# Designing a Minibinder Against a VapC-Family Toxin

The target is a bacterial type II toxin-antitoxin system VapC family toxin.

Target sequence: MIALLDTSALIWALETSPRLSATARAVIEDASNVILVSVVSAWEIEIKKALGRLAIPDNLEETIEAAGFVKRLVTFGDVRHLATLPRHHKDPFDRMLVAQAIGEGIPLISSDPQIARYRIQVIW

Starting binder, a 64-residue minibinder: QNYTRKEFYAAINELLAELKSKEDRKEYRELVKKILKEIQEDEDADLSKYVKILEEFVKKVKKK

In silico complex, binder last:
């Protein structure tokens, strides 16, 4: 399957954190799956790093690629999908990730219970 | 025929389901990753030609 990581799931996957669920880890580690990382998550991570709230290596893009993940850029098509979303979240990063997952018809790997309020498939 | 992104990802998953061997699925995944990297900078990419490439891969593997 093809699936999109949310930002927290990405961080926990890169850290090999026990906070990553057994289900999410199994999906991420299955060699037949394609795991996407949005540049939106990289943007959020860089903001948190600049605020001193996250310690992630400076070579995030290389780390993502070494983990076997595929980068997913932001497009104007994604922005148009965003405009049609119900307003369940205030967080613009989460809203864009949901828009990307909906637009592509793929599940989102996320532990956030607020994501379930959208009509998308959630893996956790 | 032209594919939406949603139809394209559905086709990828349907073709993957036709592969039985772990080795064949792994090779298919690497081909999919290459294709996704090629199209990520081109919103107007003709997705139907990439579906054809994947179909040809599956057909070739199933002949063995």
């Amino acid at each position: 399957m093809i699936a999109l990581l949310d930002t927290s799931a990405l961080i926990w996957a890169l850290e090999t954190s026990p906070r990553l669920s057994a289900t999410a880890r199994a999906v991420i580690e299955d060699a037949s799956n394609v795991i996407l990382v949005s540049v939106v998550s990289a943007w959020e991570i860089e903001i948190k790093k600049a605020l001193g709230r996250l310690a992630i290596p400076d070579n995030l893009e290389e780390t993502i690629e070494a983990a076997g993940f595929v980068k997913r850029l932001v497009t104007f098509g994604d922005v148009r999908h965003l405009a049609t979303l119900p307003r369940h979240h205030k967080d613009p990063f989460d809203r864009m990730l949901v828009a990307q997952a909906i637009g592509e018809g793929i599940p989102l790997i996320s532990s956030d219970p607020q994501i379930a309020r959208y009509r998308i498939q959630v893996i956790w | 025929q032209n594919y939406t992104r949603k139809e394209f990802y559905a086709a990828i998953n349907e073709l993957l389901a036709e592969l039985k061997s772990k080795e064949d699925r792994k090779e298919y995944r690497e081909l999919v990753k290459k294709i996704l990297k090629e199209i990520q900078e081109d919103e107007d990419a003709d997705l139907s030609k990439y579906v054809k490439i994947l179909e040809e891969f599956v057909k070739k593997v199933k002949k063995k």

## The two chains and the site

The target's site combined several surfaces. Its strands offered I2, V34, L36 and V70, which are hydrophobic, beside the basic K71 and R72. Loops added M1, the stretch A31 to N33, G68, L73, T75, G105 and I106, and a short helical stretch contributed I102, G103 and the acidic E104.

The starting binder met this site mainly with two helices. On helix 1, Y9 packed on I2, E104 and I106 and H-bonded to E104, while R5 and K6 also lay against E104. On helix 2, the side chain of R29 H-bonded to the backbone of A31 and N33, V32 packed on V34, and K33 packed on V34 and V70. In the loop after helix 2, E43 met T75.

Both the structures and the verdicts on binding below were computed; nothing was measured. Each variant was compared with the parent, the best-ranked design so far, and replaced it only by ranking better.

## Helix 1 beside M1, I2 and E104

The first variant, Y9R/N13V/K26V, changed two helix 1 residues and one on helix 2, and it ranked worse than the parent by the model. Y9 had packed on I2, E104 and I106, whereas N13 only grazed M1 and I2, and K26 only grazed A31. The variant's own placement was too uncertain to read new contacts. One plausible factor is that arginine gave up the aromatic ring that had covered I2 and I106, but the three substitutions were not separated.

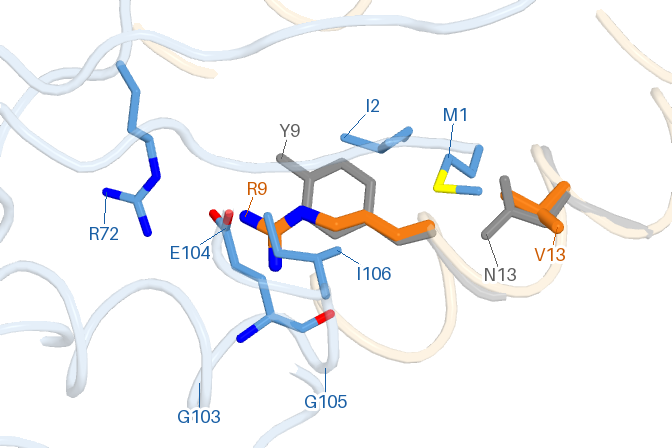
Close-up of Y9R and N13V, laid onto the earlier design's pose, with the old side chains in gray, the new ones in orange and target residues including I2, E104 and I106 in blue. Only one of the repeated predictions is pictured each time, with dashes for its possible hydrogen bonds; the text goes by what most predictions agree on, which may be fewer bonds.

V61A shortened a side chain on helix 3, and predicted affinity was essentially unchanged. Neither V61 nor A61 held a steady contact with the target, which probably explains why the smaller side chain made so little difference. The parent stayed as it was.

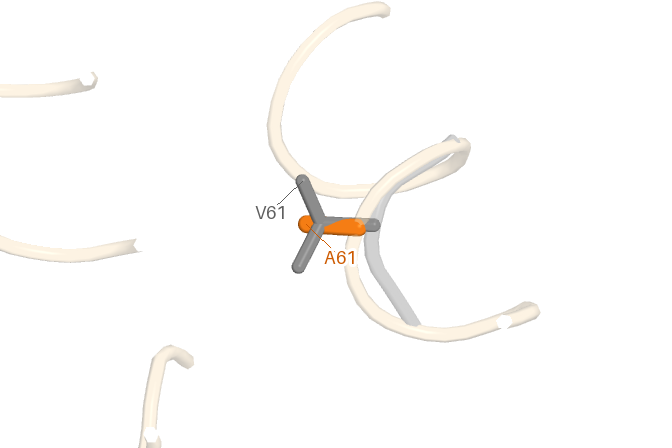
Close-up of V61A on helix 3, where no target residue is close enough to be drawn.

N13R, tested alone, was predicted to destabilize the complex. In the parent, N13 sat lightly against the target's M1 and I2. Arginine is much longer and carries a charge, so it may have been hard to accommodate beside two hydrophobic residues. Its contacts could not be read with confidence, so this remains an inference.

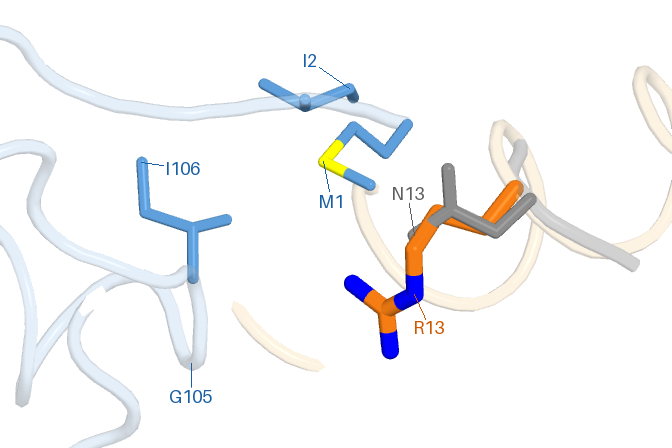
Close-up of N13R beside the target's M1, I2, G105 and I106.

N13I/L36A/E43H touched helix 1, helix 2 and the loop after it, and was less likely to bind than the parent, by the model. The parent's N13 grazed M1 and I2, and the binder's L36 lightly touched the target's V34, L36 and V70. E43 did more: it packed on T75, H-bonded to it, and reached the backbone of F76 with another H-bond. Histidine lacks glutamate's full negative charge, which may have weakened that corner. With no reliable pose for the variant, the loss cannot be assigned to any one substitution.

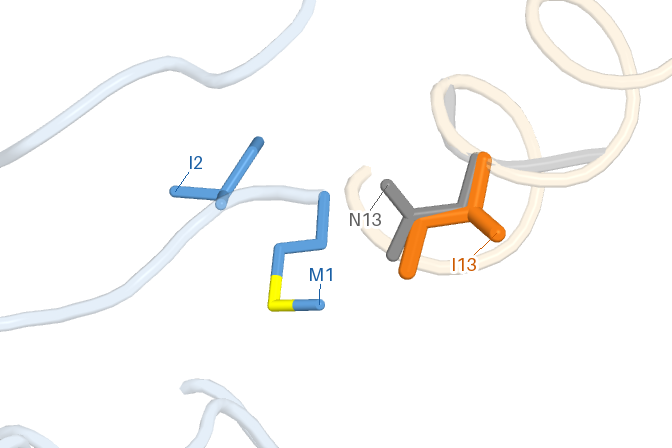
Close-up of N13I, laid onto the earlier design's pose, beside the target's M1 and I2.

## Helix 2 at the A31 loop, and the edges at E104 and T75

K26I, a single substitution on helix 2, was expected to enhance affinity, and it became the new parent. Where K26 had only grazed the target's A31, I26 packed against it. The likely reason is polarity: a hydrophobic side chain suits the methyl group of alanine better than a charged one does.

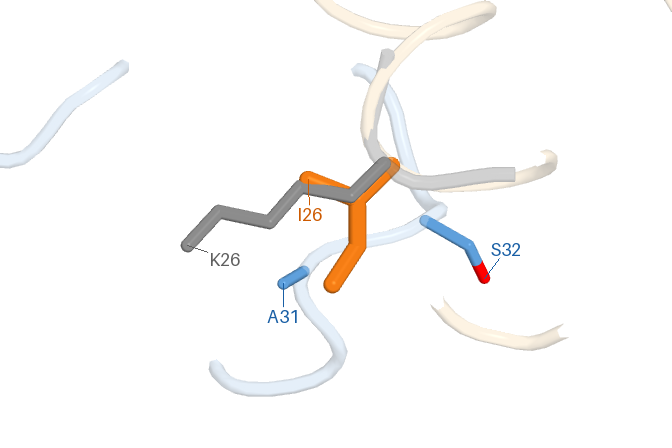
Close-up of K26I beside the target's A31 and S32.

R5T/K6Y/R29K was predicted to destabilize the complex relative to this parent. R5 had packed on E104, K6 on E104 and G105, and the side chain of R29 had H-bonded to the backbone of A31, N33 and G68. Threonine and tyrosine removed two positive charges near the acidic E104, a plausible cost. Lysine kept the charge at position 29 but is a different shape from arginine. The new contacts were not resolved, and the three effects remain tangled.

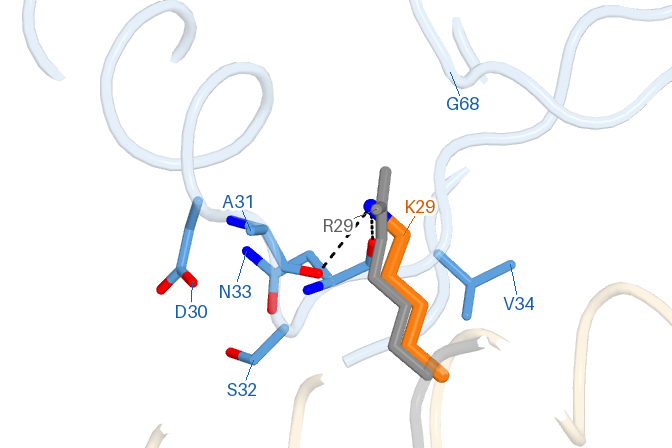
Close-up of R29K near the target's A31, S32, N33 and G68.

K6E/K33E/E43D ranked worse as well. The parent's K6 lay on E104 and G105, K33 packed on V34 and V70 while its side chain H-bonded to the backbone of G68, and E43 packed on T75 and H-bonded to the backbone of G77. Glutamate at position 6 would place a negative charge near the negative E104, so repulsion is a reasonable suspicion. The model gave no dependable pose to confirm it, and the other two substitutions may have contributed.

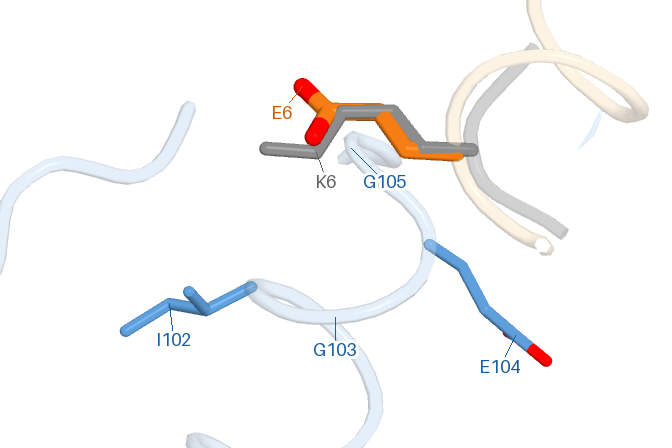
Close-up of K6E near the target's I102, G103, E104 and G105.

E14K reversed a charge on helix 1, yet the model predicted almost no change in affinity. Position 14 had no steady contact with the target before or after, so the new charge probably had little nearby to act on. The parent was kept.

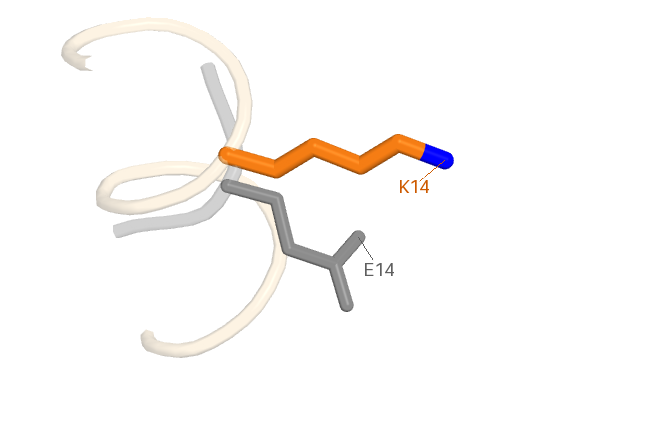
Close-up of E14K on helix 1, where no target residue is close enough to be drawn.

I26Y/E43I was expected to reduce affinity. I26 had packed on A31, but Y26 only brushed it. In the loop, E43's packing on T75 and its H-bond to the backbone of G77 gave way to an isoleucine with no steady contact. Isoleucine cannot make a side-chain H-bond, which may account for part of the loss; the share due to each substitution is unknown.

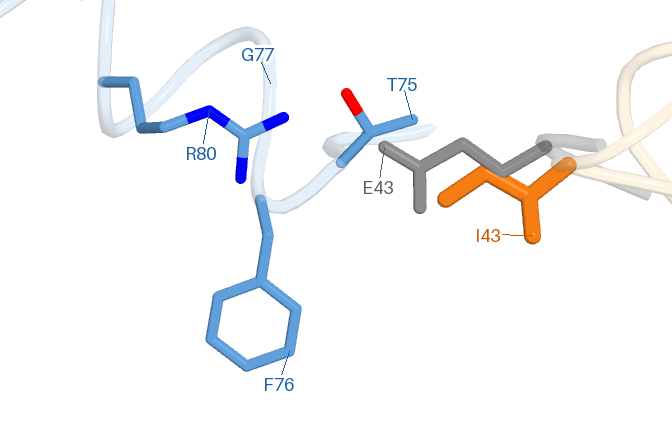
Close-up of E43I near the target's T75, F76, G77 and R80.

## The A31 to N33 loop and the I2 patch

L16M/R29S, one substitution on each main helix, ranked far better by the model and became the new parent. M16 touched M1 and S32 as lightly as L16 had. S29 kept an H-bond to the backbone of A31 and packing on S32, but gave up R29's H-bonds to the backbone of N33 and G68. Meanwhile the binder's I26 now packed on S32 as well as A31. The smaller serine may have let the helix sit more snugly on this loop, though the pair was never split to show which substitution mattered.

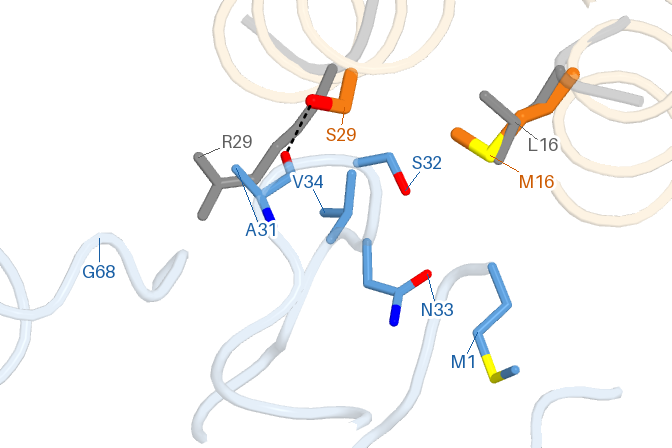
Close-up of R29S and L16M near the target's M1, A31, S32, N33 and G68.

R5P/Y9R, both on helix 1, was predicted to destabilize the complex strongly. R5 had formed a salt bridge with E104, although it also lay near the like-charged R72. Y9 had packed on I2, E104 and I106 and H-bonded to E104. Proline has no charge with which to keep the salt bridge, a likely part of the cost. The variant's contacts were not confidently placed, so the two substitutions cannot be told apart.

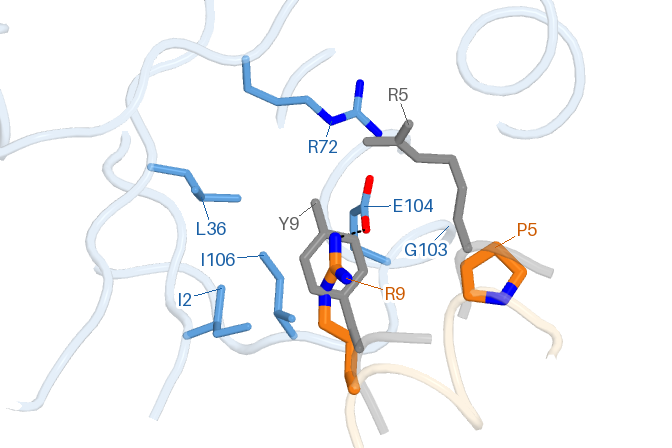
Close-up of Y9R and R5P near the target's I2, R72, E104 and I106.

K6H/K37Y was less likely to bind than the parent, by the model. H6 still packed on E104 and G105, just as K6 had. On helix 2, K37 had grazed V70, and Y37 held no steady contact. Histidine is usually less positively charged than lysine, which may matter beside E104, but the listed contacts do not settle the cause.

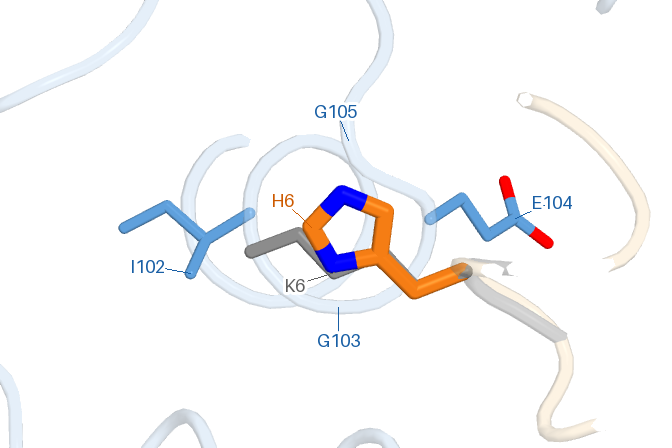
Close-up of K6H near the target's I102, G103, E104 and G105.

R25L/S29Y/V32F put three new side chains along helix 2 and was expected to reduce affinity by a large margin. R25 had only grazed S32, S29 had H-bonded to the backbone of A31 and packed on S32, and V32 had packed on V34. Tyrosine and phenylalanine are far bulkier than serine and valine, so crowding is a plausible explanation. No confident placement was available to test it, or to single out a culprit.

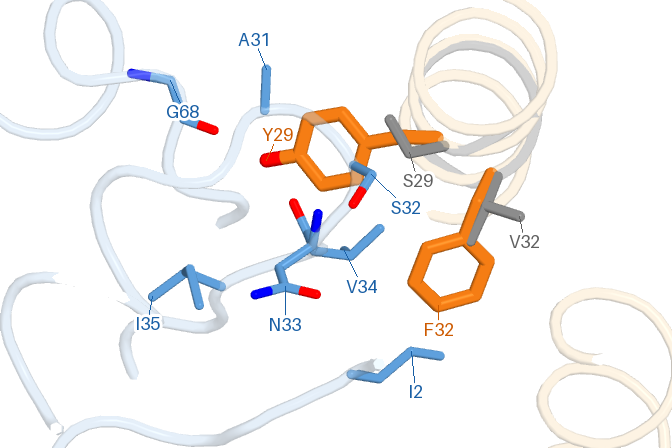
Close-up of S29Y and V32F, laid onto the earlier design's pose, near the target's A31, S32, N33 and V34.

## The strand surface and its charged borders

Y9F/Y28L/Q40F was predicted to stabilize the complex, and it became the new parent. F9 lost the H-bond to E104 but still packed on I2, E104 and I106. L28, like Y28, held no steady contact. Q40 had only grazed K71 and L73, whereas F40 packed on the target's L36, V70 and R72, and the binder's M16 now packed on M1 and I2. The added hydrophobic contact at position 40 is a reasonable explanation, but the substitutions came together and none can claim the gain alone.

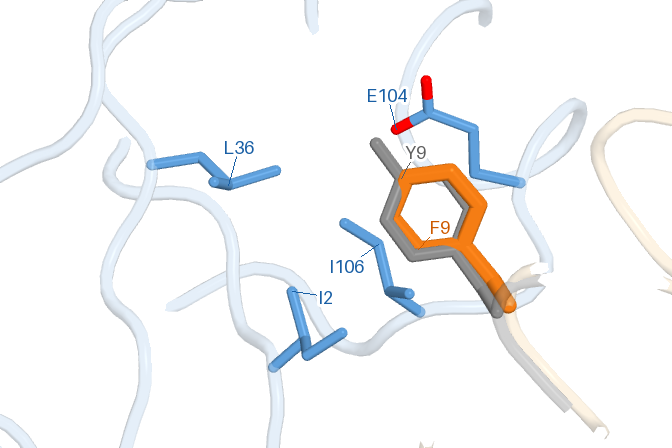
Close-up of Y9F near the target's I2, L36, E104 and I106.

R5K exchanged one positive residue for another on helix 1, with no meaningful change in the ranking. R5 had made a salt bridge with E104; K5 lost it and lay near the like-charged R72. That looks unfavorable on paper, and the contacts do not explain why the prediction held steady. The parent was not replaced.

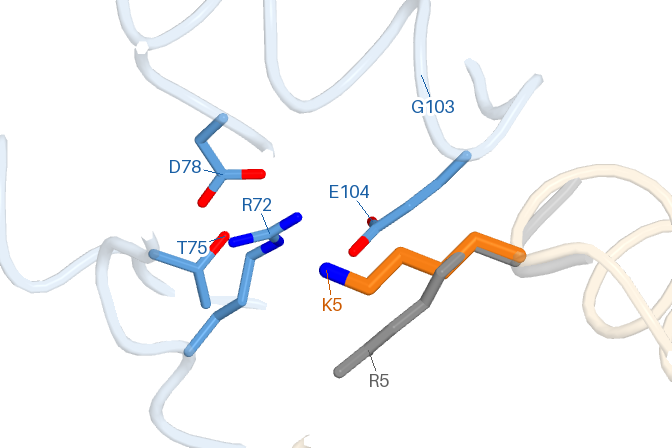
Close-up of R5K near the target's R72, T75, D78, G103 and E104.

A17E added a negative charge to helix 1 and left predicted affinity about where it was. Neither residue made steady contact with the target, so the position probably lies too far from the site for the charge to count. The parent carried on.

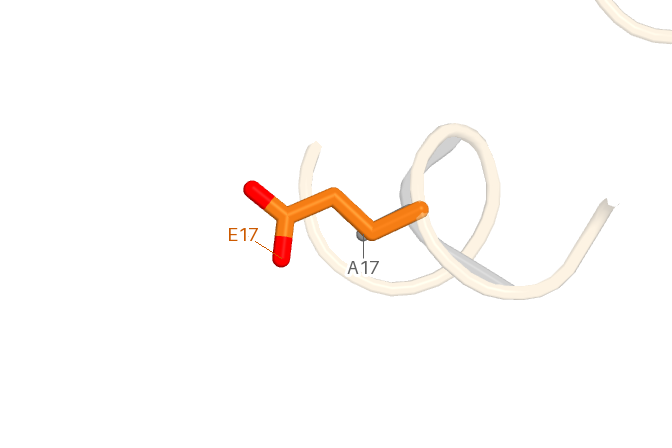
Close-up of A17E on helix 1, where no target residue is close enough to be drawn.

L36Y, a single substitution on helix 2, ranked far worse by the model, even though it added contacts. The binder's L36 had lightly touched the target's I2, V34, L36 and V70. Y36 packed on the target's L36, V70 and R72 and H-bonded to R72 and E104, and F40 gained packing on L73. On helix 1, however, N13 lost its H-bond to the backbone of I2, and M16 lost its packing on M1 and I2. The larger side chain may have pushed that helix out of its earlier fit.

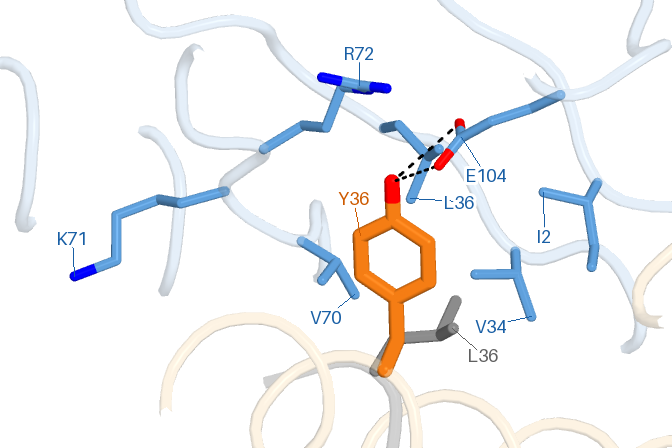
Close-up of L36Y near the target's I2, V34, L36, V70, R72 and E104.

E43R reversed the charge in the loop after helix 2 and was expected to reduce affinity. E43 and R43 both packed on T75, so the contacts do not account for the drop. The change from negative to positive is the obvious difference, and may be the cause.

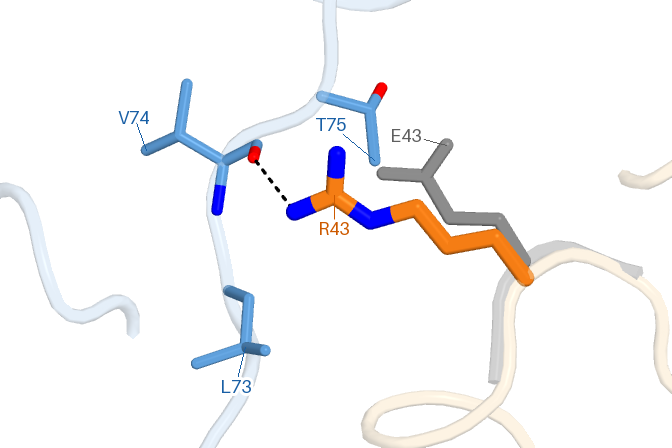
Close-up of E43R near the target's L73, V74 and T75.

L36F brought a ring without tyrosine's hydroxyl to the same helix 2 position, and it was predicted to destabilize the complex strongly. F36 packed on the target's I2, V34 and L36, where the parent's leucine had made only light contact, and N13 also packed on I2. These gains do not explain the poor result. Together with L36Y, it suggests that an aromatic ring is simply too large here, whatever its polarity.

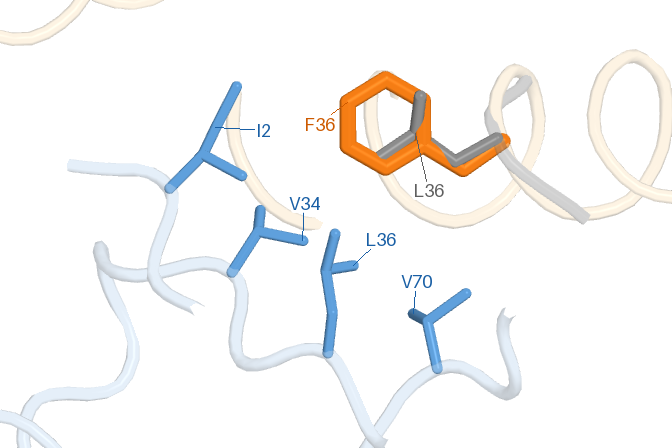
Close-up of L36F near the target's I2, V34, L36 and V70.

The best-ranked design was therefore the parent from Y9F/Y28L/Q40F, which also carried K26I and L16M/R29S. The model ranked it far better than the starting binder.

Final binder: QNYTRKEFFAAINELMAELKSKEDRIELSELVKKILKEIFEDEDADLSKYVKILEEFVKKVKKK

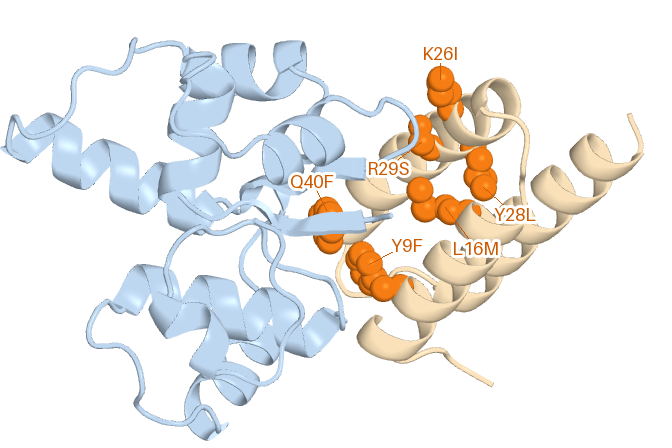
The whole final complex, with the target in pale blue, the binder in pale orange and the side chains that differ from the start as orange spheres.

## What this target wants from a binder

The predictions favor two helices that cover the hydrophobic strands and keep suitable charges at the borders. On helix 1, they favor an aromatic residue at position 9, packed on I2, E104 and I106; arginine there appeared only in variants that ranked worse, always with other changes. Position 13 favors asparagine, which H-bonded to the backbone of I2 in the final model, and arginine alone was unfavorable. Methionine at 16 packed on M1 and I2 in that model, though its own effect was never isolated.

Near E104, a positive charge at position 5 looks suitable, with arginine and lysine about equal. Lysine at 6 also fits, while glutamate, tyrosine and histidine there all came in lower-ranked combinations.

On helix 2, isoleucine at 26 has the clearest support, since it helped on its own by packing on A31. Small, polar serine at 29 belonged to a much better-ranked pair, and phenylalanine at 40 to a better-ranked trio, so both are promising but unproven individually. Valine at 32 and lysine at 33 are best kept, although their replacements were tested only in groups. Leucine at 36 should stay: both aromatic replacements, each tested alone, were strongly unfavorable despite added contacts. At 43, glutamate beside T75 is favored over arginine.

The broader lesson is that more contact did not always mean a better prediction. A side chain has to fit its place without disturbing its neighbors, and changes away from the site, as at 14, 17 and 61, made little difference.